# Side-chain swaps in a minibinder against an ABM domain-containing protein

The target is an ABM domain-containing protein from Pseudomonadota, and the sequence used here may be just one domain of it.

Target sequence: MTAPITVIAQIKLAKGKTEKDLLTASDAFEVGFASKQPGILRRELVRKPDGTYLDVVKFRSANDMDVVIEKEKTSEICHAFFSVMDMTDEEFEVCQSLKTYE

The site combines a helical face, bearing both charged and nonpolar side chains, with an acidic loop and neighbouring strands. Facing it is a helical minibinder of 89 residues.

Starting binder sequence: NPANGNETELEKLARRAKLRMYVLILFDYSDASKAIKKEIRRLAREVAAGGGGAEAADVRLIEVVESLDLKTEKAEKAARKLLRFLREN

Predicted structure:
Amino acid sequence: MTAPITVIAQIKLAKGKTEKDLLTASDAFEVGFASKQPGILRRELVRKPDGTYLDVVKFRSANDMDVVIEKEKTSEICHAFFSVMDMTDEEFEVCQSLKTYE
Amino acid sequence: NPANGNETELEKLARRAKLRMYVLILFDYSDASKAIKKEIRRLAREVAAGGGGAEAADVRLIEVVESLDLKTEKAEKAARKLLRFLREN
């Protein structure tokens, strides 16, 4: 599968963490990791009315997503980002990207 | 693969991505050895590929995860989430 995909990842804050902690960690993640991945085309972090969050990530392809996930396993910056969220409640949807308008 | 008969290509991608993420989460919360983590990764790759060995890899992966000495509630929850996924898929 070579078409772009969009992942919608639900984020819940870890106990004792705040939205400010999430935004600080997300900035560090973007600068230190995500912006360096040619397979990550776009990220948008949003807050839902119920106070939880979505991280909407467009990958260049399924293979590129696999490459990124593999790199995350050994990235201290990625683990720091994950530490501000309760990963045991992690849920996400994987979608084929049909069109992006900018 | 006749994905339209049983499982679409998008469904396969989602299953593979979820499997890899649940393994990542388990590794973050557990202190399993490098050798055990390598074996879990190899088995997860076989399960994700969906080929002739996928059923055997699935059974073996469940066995390996069930055998982990998990020291925290978060590690146990992570393992249960992965096990539920493997048994339902």

All structures are computed, and the effect of each swap is inferred from the modelled interface rather than measured. Each design is built on and compared with the parent sequence, meaning the best one so far.

## 1. K74E

Problem: Binder Lys74, in helix 4, only grazes target Thr88. What does reversing its charge with K74E do?

Solution: Predicted binding is essentially unchanged, and the swap is not kept. Glu74 makes no lasting contact with the target, which suggests the position is too peripheral for its charge to matter much.

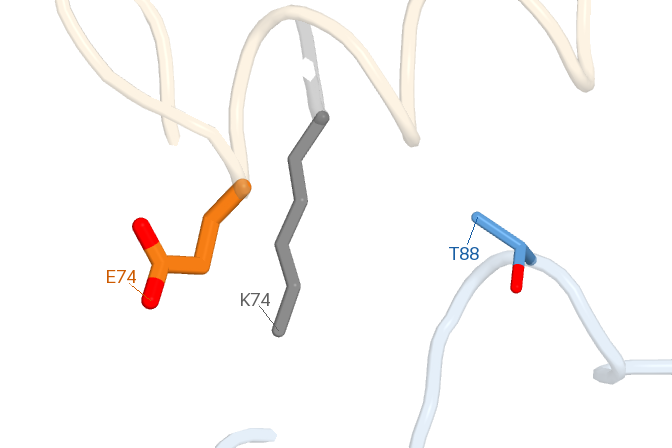
K74E beside target Thr88, with the old side chain in gray, the new one in orange and the target in blue. Here and below, any dashes link polar atoms that lie close in one sampled model; the discussion ignores those that don't recur across predictions.

## 2. A17R

Problem: Binder Ala17, in helix 1, rests against target Met65 and Phe92. How does the long, charged side chain of A17R fare?

Solution: The swap is predicted to diminish binding, so Ala17 stays. The binder cannot be placed reliably, leaving the new contacts unknown. Arginine is probably too large and polar for this nonpolar spot.

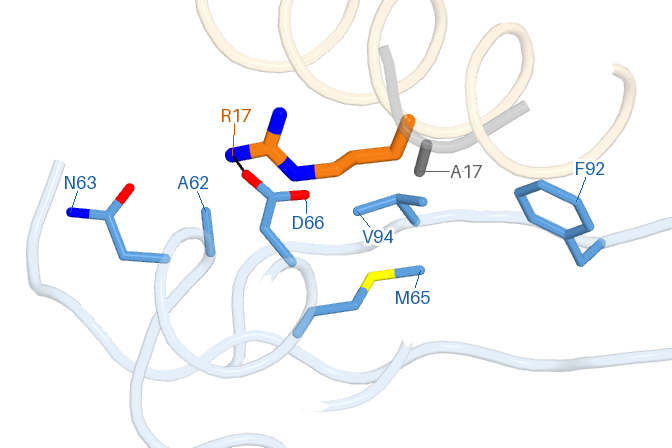
A17R among target Ala62, Asn63, Met65, Asp66, Phe92 and Val94.

## 3. D28H

Problem: Binder Asp28, in helix 1, hydrogen-bonds to target His79. What follows when D28H replaces the acid with a ring?

Solution: A large boost in binding is predicted, and D28H enters the parent sequence. His28 keeps the hydrogen bond and also nestles against target His79, Phe82, Ser83 and Met87. The ring likely suits this partly nonpolar patch because it offers both a polar atom and a packing surface, without burying a negative charge.

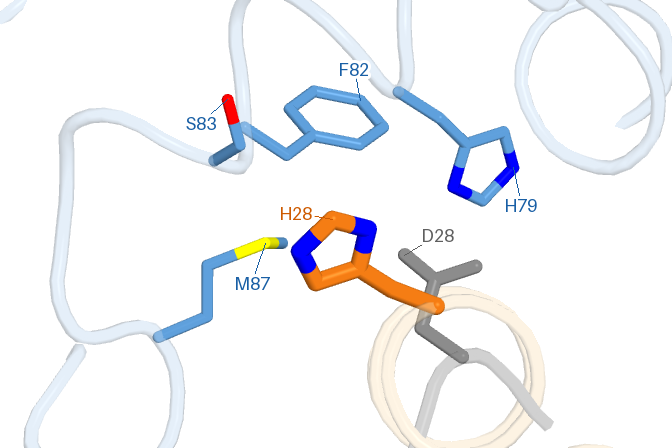
D28H with target His79, Phe82, Ser83 and Met87.

## 4. K77N

Problem: In helix 4, binder Lys77 lies against target Thr88 and forms a salt bridge with target Asp89. What is the effect of K77N?

Solution: This design is predicted to diminish binding and is set aside. Asn77 still touches Thr88 but has no salt bridge. The swap removes both a charge and a long hydrocarbon stem, so it does not show that the charge is what matters; a short polar group may simply fit poorly.

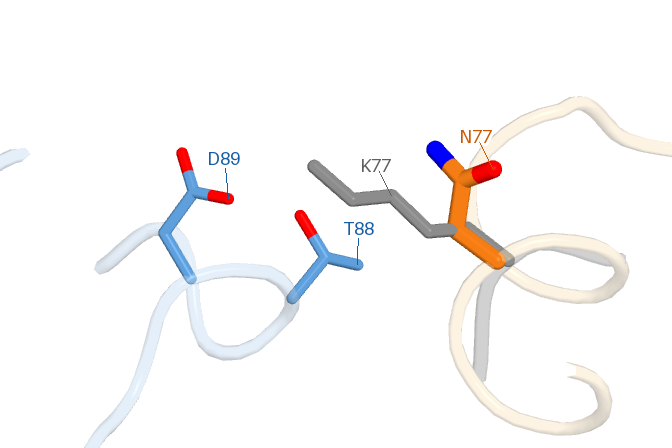
K77N next to target Thr88 and Asp89.

## 5. L24D and A78H

Problem: Binder Leu24, in helix 1, contacts target Glu72, Lys73 and Phe82, while binder Ala78, in helix 4, just brushes target Thr88. How do L24D and A78H fare together?

Solution: The pair is predicted to diminish binding sharply, and neither is kept. No dependable arrangement of the complex emerges. Replacing leucine with an acid beside Phe82 and Glu72 is a plausible cause, although the added bulk of His78 could also contribute.

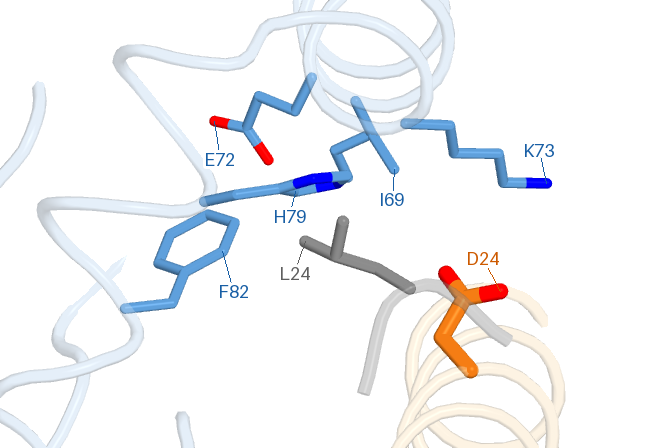
L24D among target Ile69, Glu72, Lys73, His79 and Phe82.

## 6. A17F

Problem: In the current parent sequence, binder Ala17 touches target Met65. What happens when A17F puts a large nonpolar side chain there?

Solution: Predicted binding is greatly diminished, and alanine remains. The placement of the binder is too uncertain to assign contacts. Since both arginine and phenylalanine do worse than alanine, the limit is probably space, with helix 1 lying too close to the target for either.

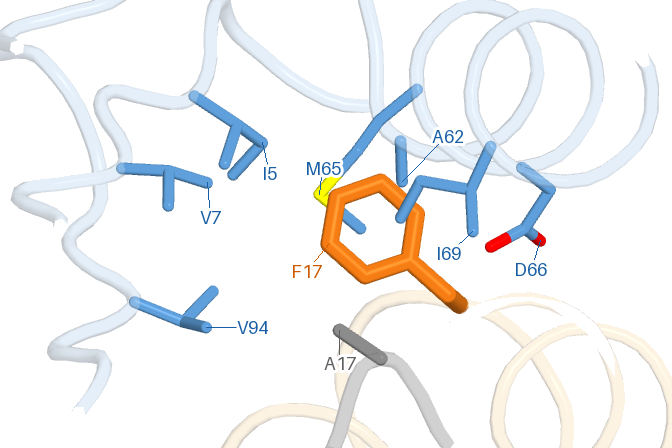
A17F laid onto the earlier design's pose, with target Ile5, Val7, Ala62, Met65, Asp66, Ile69 and Val94.

## 7. F27L

Problem: Binder Phe27, in helix 1, leans on target Lys73. What does the smaller, aliphatic side chain of F27L do?

Solution: F27L is predicted to boost binding and is carried forward. Leu27 still meets Lys73, and in helix 2 binder Arg41 and Arg45 now pack against target Thr74 and Glu70, respectively. Binder Lys81 loses a hydrogen bond to the target backbone. Removing the ring may let helix 2 settle closer to the target.

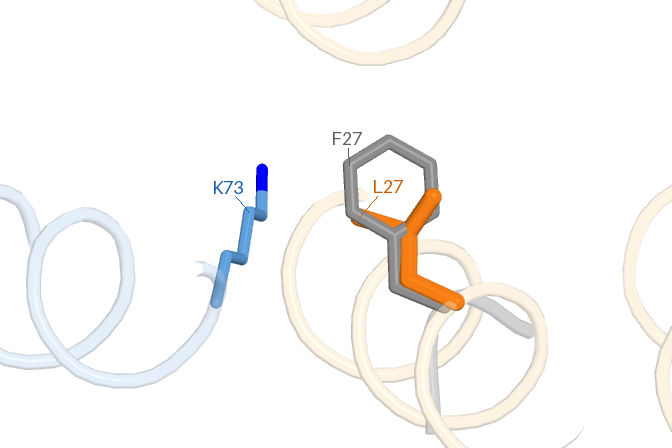
F27L beside target Lys73.

## 8. I25S and R45A

Problem: Binder Ile25, in helix 1, sits against target Met87, and binder Arg45 both touches and forms a salt bridge with target Glu70. What comes of shortening them with I25S and R45A?

Solution: Together the swaps are predicted to diminish binding severely, so both are dropped. Ser25 still touches Met87 and hydrogen-bonds to its backbone, but Ala45 has no stable contact, and binder Arg20 also loses its bridge to Glu70. Reduced nonpolar bulk, lost charge pairing or both could be responsible.

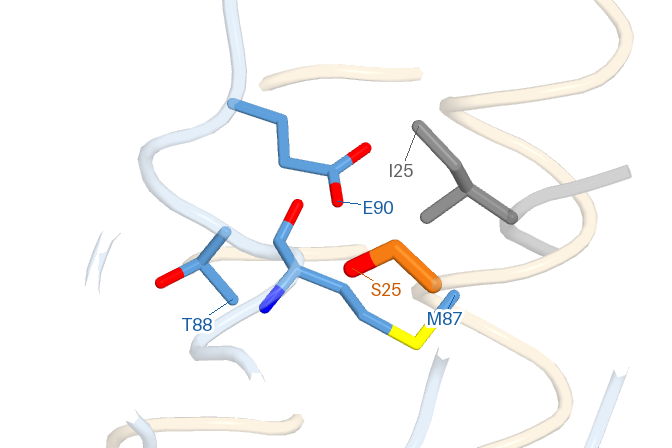
I25S with target Met87, Thr88 and Glu90.

## 9. K18R

Problem: Binder Lys18, in helix 1, lies along target Phe92. Does K18R, which preserves the positive charge, make a difference?

Solution: Predicted binding holds level, and the parent sequence stands. Arg18 contacts the same ring, presumably because both residues offer it a long stem. Binder Lys81 loses a salt bridge to target Glu91 at no evident cost.

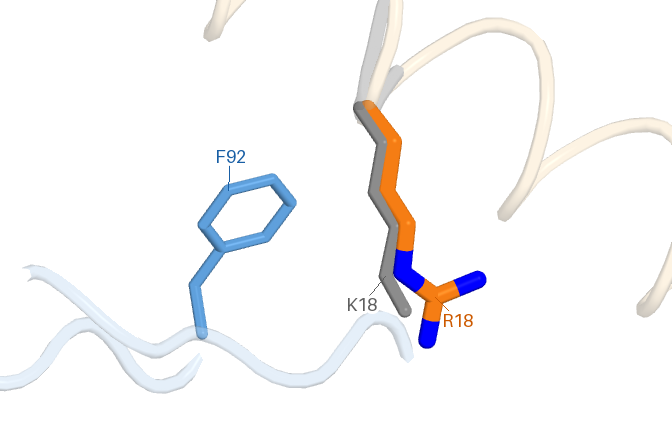
K18R beside target Phe92.

## 10. R20Q

Problem: In helix 1, binder Arg20 touches target Asp66 and Ile69, forms salt bridges with target Asp66 and Glu70, and lies near the like charge of target Lys73. What is the net effect of R20Q?

Solution: The swap is predicted to boost binding and joins the parent sequence. Gln20 gives up the salt bridges and hydrogen-bonds to Lys73, while binder Lys81 regains its bond to the backbone of target Thr88. Turning a repulsion into a hydrogen bond seems to outweigh the lost charge pairs.

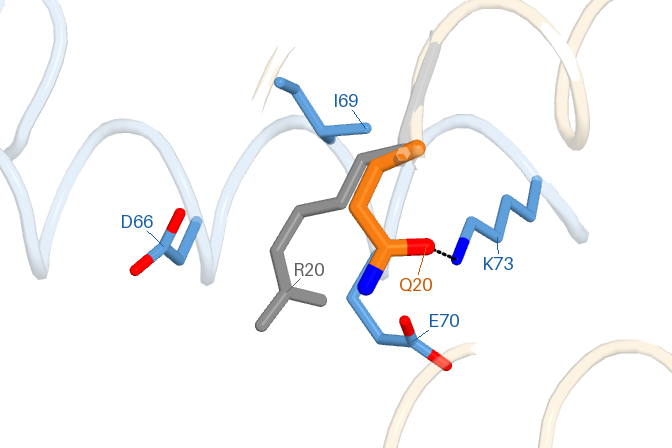
R20Q among target Asp66, Ile69, Glu70 and Lys73.

## 11. D58R

Problem: Binder Asp58, in helix 3, has no persistent contact with the target. Does the charge reversal D58R affect binding to this rather acidic site?

Solution: No appreciable change is predicted, and Asp58 is retained. Arg58 finds no partner either, so positive charge added away from the interface appears to do little.

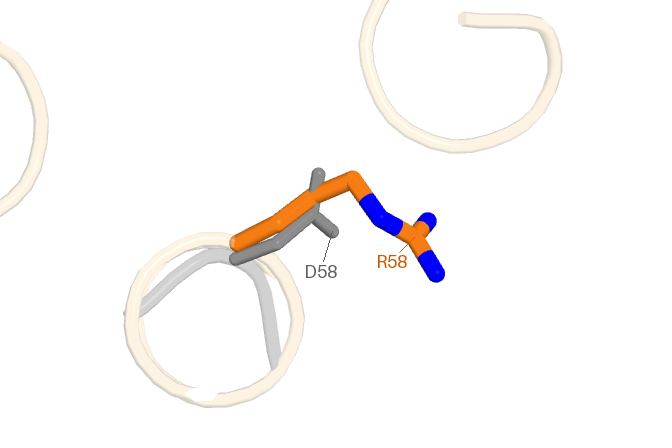
D58R, with no target residue near enough to be drawn.

## 12. R41F

Problem: Binder Arg41, in helix 2, reaches target Lys73 and Thr74. How does the aromatic swap R41F fare?

Solution: It is predicted to diminish binding greatly and is discarded. Phe41 touches only Lys73. Binder Leu27 and Arg45 lose their packing against target Lys73 and Glu70, while helix 1 gains contacts with target Val7 and Phe92. The rigid ring may tilt the binder away from the helical part of the site.

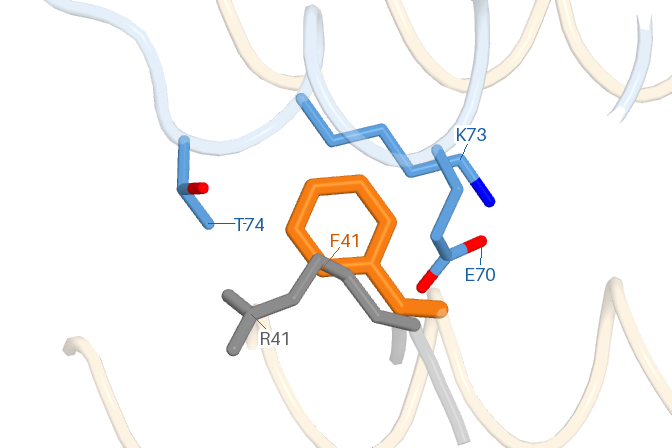
R41F with target Glu70, Lys73 and Thr74.

## 13. K18F

Problem: Binder Lys18 still rests on target Phe92. What happens when K18F sets one aromatic ring beside another?

Solution: Binding is predicted to stay about the same, so Lys18 remains. Phe18 contacts Phe92 just as lysine and arginine do. The position seems to need no particular chemistry beyond a surface to lay against that ring.

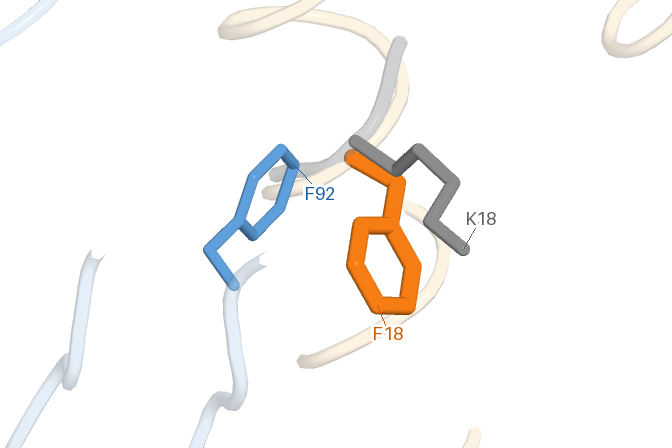
K18F next to target Phe92.

## 14. R41M

Problem: R41M puts a flexible, uncharged side chain where binder Arg41 meets target Lys73 and Thr74. What results?

Solution: The swap is neutral for predicted binding and is not adopted. Met41 preserves both contacts. Set beside R41F, this suggests that a flexible, unbranched shape matters more here than charge.

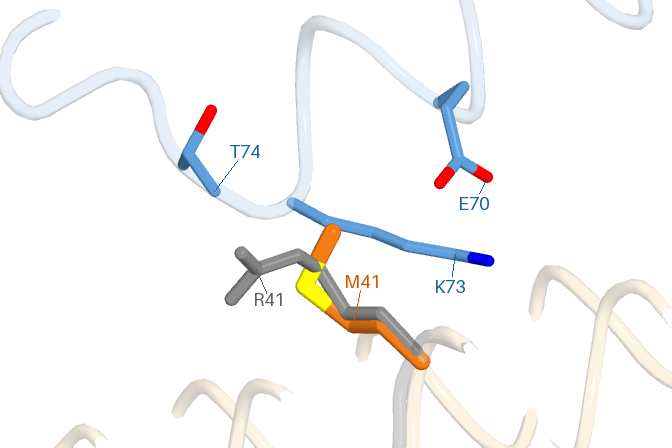
R41M with target Glu70, Lys73 and Thr74.

## 15. R84E

Problem: Binder Arg84, in helix 4, has no regular partner on the target. What does making it acidic with R84E do?

Solution: Predicted binding hardly moves, and the parent sequence is unchanged. Glu84 likewise stays off the target, which probably explains the result. Binder Lys81 loses its hydrogen bond to the backbone of target Thr88, apparently a dispensable one.

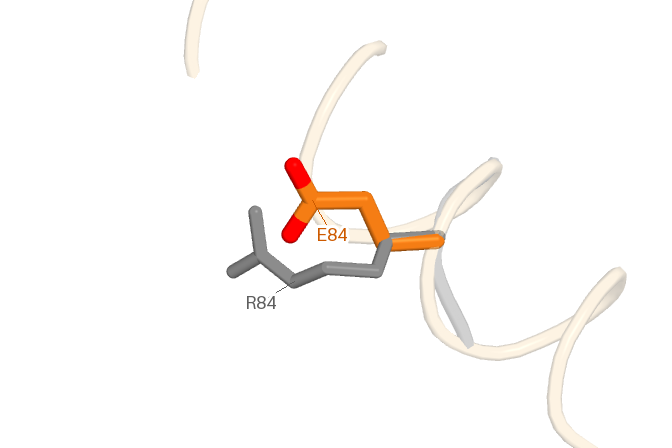
R84E, with no target residue close enough to appear.

## 16. K77M

Problem: Binder Lys77 now touches and hydrogen-bonds to target Thr88, besides pairing with target Asp89. How does K77M compare?

Solution: The design is predicted to bind about as well as the parent sequence, which keeps Lys77. Met77 lies against Thr88 with neither the hydrogen bond nor the salt bridge. The earlier loss with asparagine therefore more likely reflects its short, polar side chain than the missing charge, although the two swaps are made in different backgrounds.

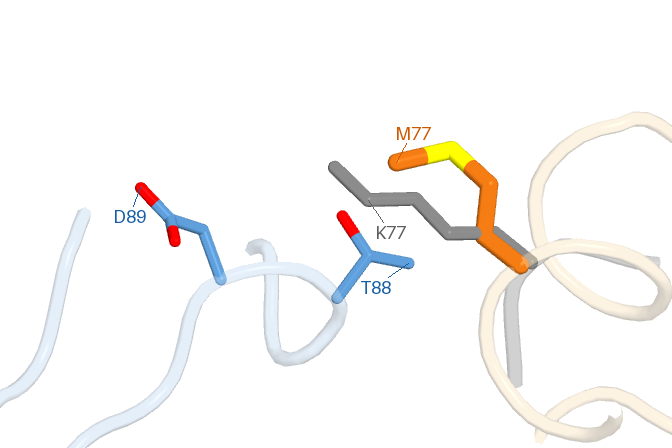
K77M beside target Thr88 and Asp89.

## 17. L13A and Y22K

Problem: In helix 1, binder Leu13 contacts target Met1, Ile5, Ala62, Met65 and Val94, whereas binder Tyr22 has no consistent contact. What do L13A and Y22K do together?

Solution: The pair is predicted to boost binding, and both are kept. Ala13 only skims Ala62 and Met65, while Lys22 forms a salt bridge with target Glu90. Binder Leu10 gains contact with target Cys95, and binder Lys81 pairs with target Asp89. Better charge matching along the acidic loop may help, as may a reseating of helix 1, but neither swap can be credited alone.

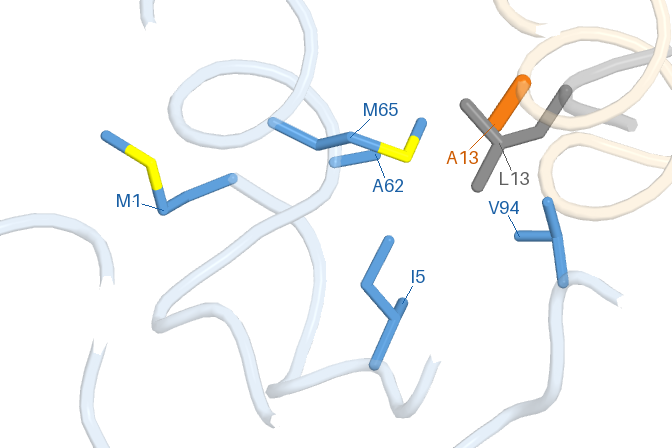
L13A among target Met1, Ile5, Ala62, Met65 and Val94.

## The best design

Design 17 is the best overall. It carries L13A, R20Q, Y22K, F27L and D28H, has a confidently modelled interface, and is predicted to bind far better than the start.

Final binder sequence: NPANGNETELEKAARRAKLQMKVLILLHYSDASKAIKKEIRRLAREVAAGGGGAEAADVRLIEVVESLDLKTEKAEKAARKLLRFLREN

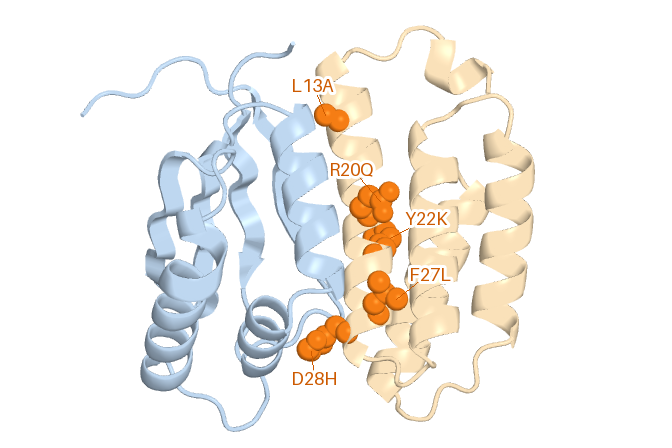
The final complex, with the target in pale blue, the binder in pale orange and side chains that differ from the start as orange spheres.

## What this target wants from a binder

Helix 1 carries most of the modelled interface. The predictions most clearly favor histidine at binder position 28, where it hydrogen-bonds to target His79 and packs into the surrounding patch. They also favor a small residue at 17, and neutral glutamine at 20 and leucine at 27 beside target Lys73. Nonpolar binder Leu24 and Ile25 look worth keeping, though each is changed only as part of a pair. Binder Leu10, Ala14, Met21 and Tyr29 supply further contacts that remain untested.

Around this core, the predictions favor long, flexible side chains at binder positions 41 and 77, charged or not. The preferred design also places binder Arg45 and Lys22 opposite target Glu70 and Glu90 and has alanine at 13, all on the evidence of paired swaps. Binder positions 18, 58, 74 and 84 tolerate the replacements tried.

The predictions argue against bulk at binder position 17, a positive charge at 20, a rigid ring at 41 and a short polar residue at 77, and more tentatively against small polar or acidic residues at 24 and 25.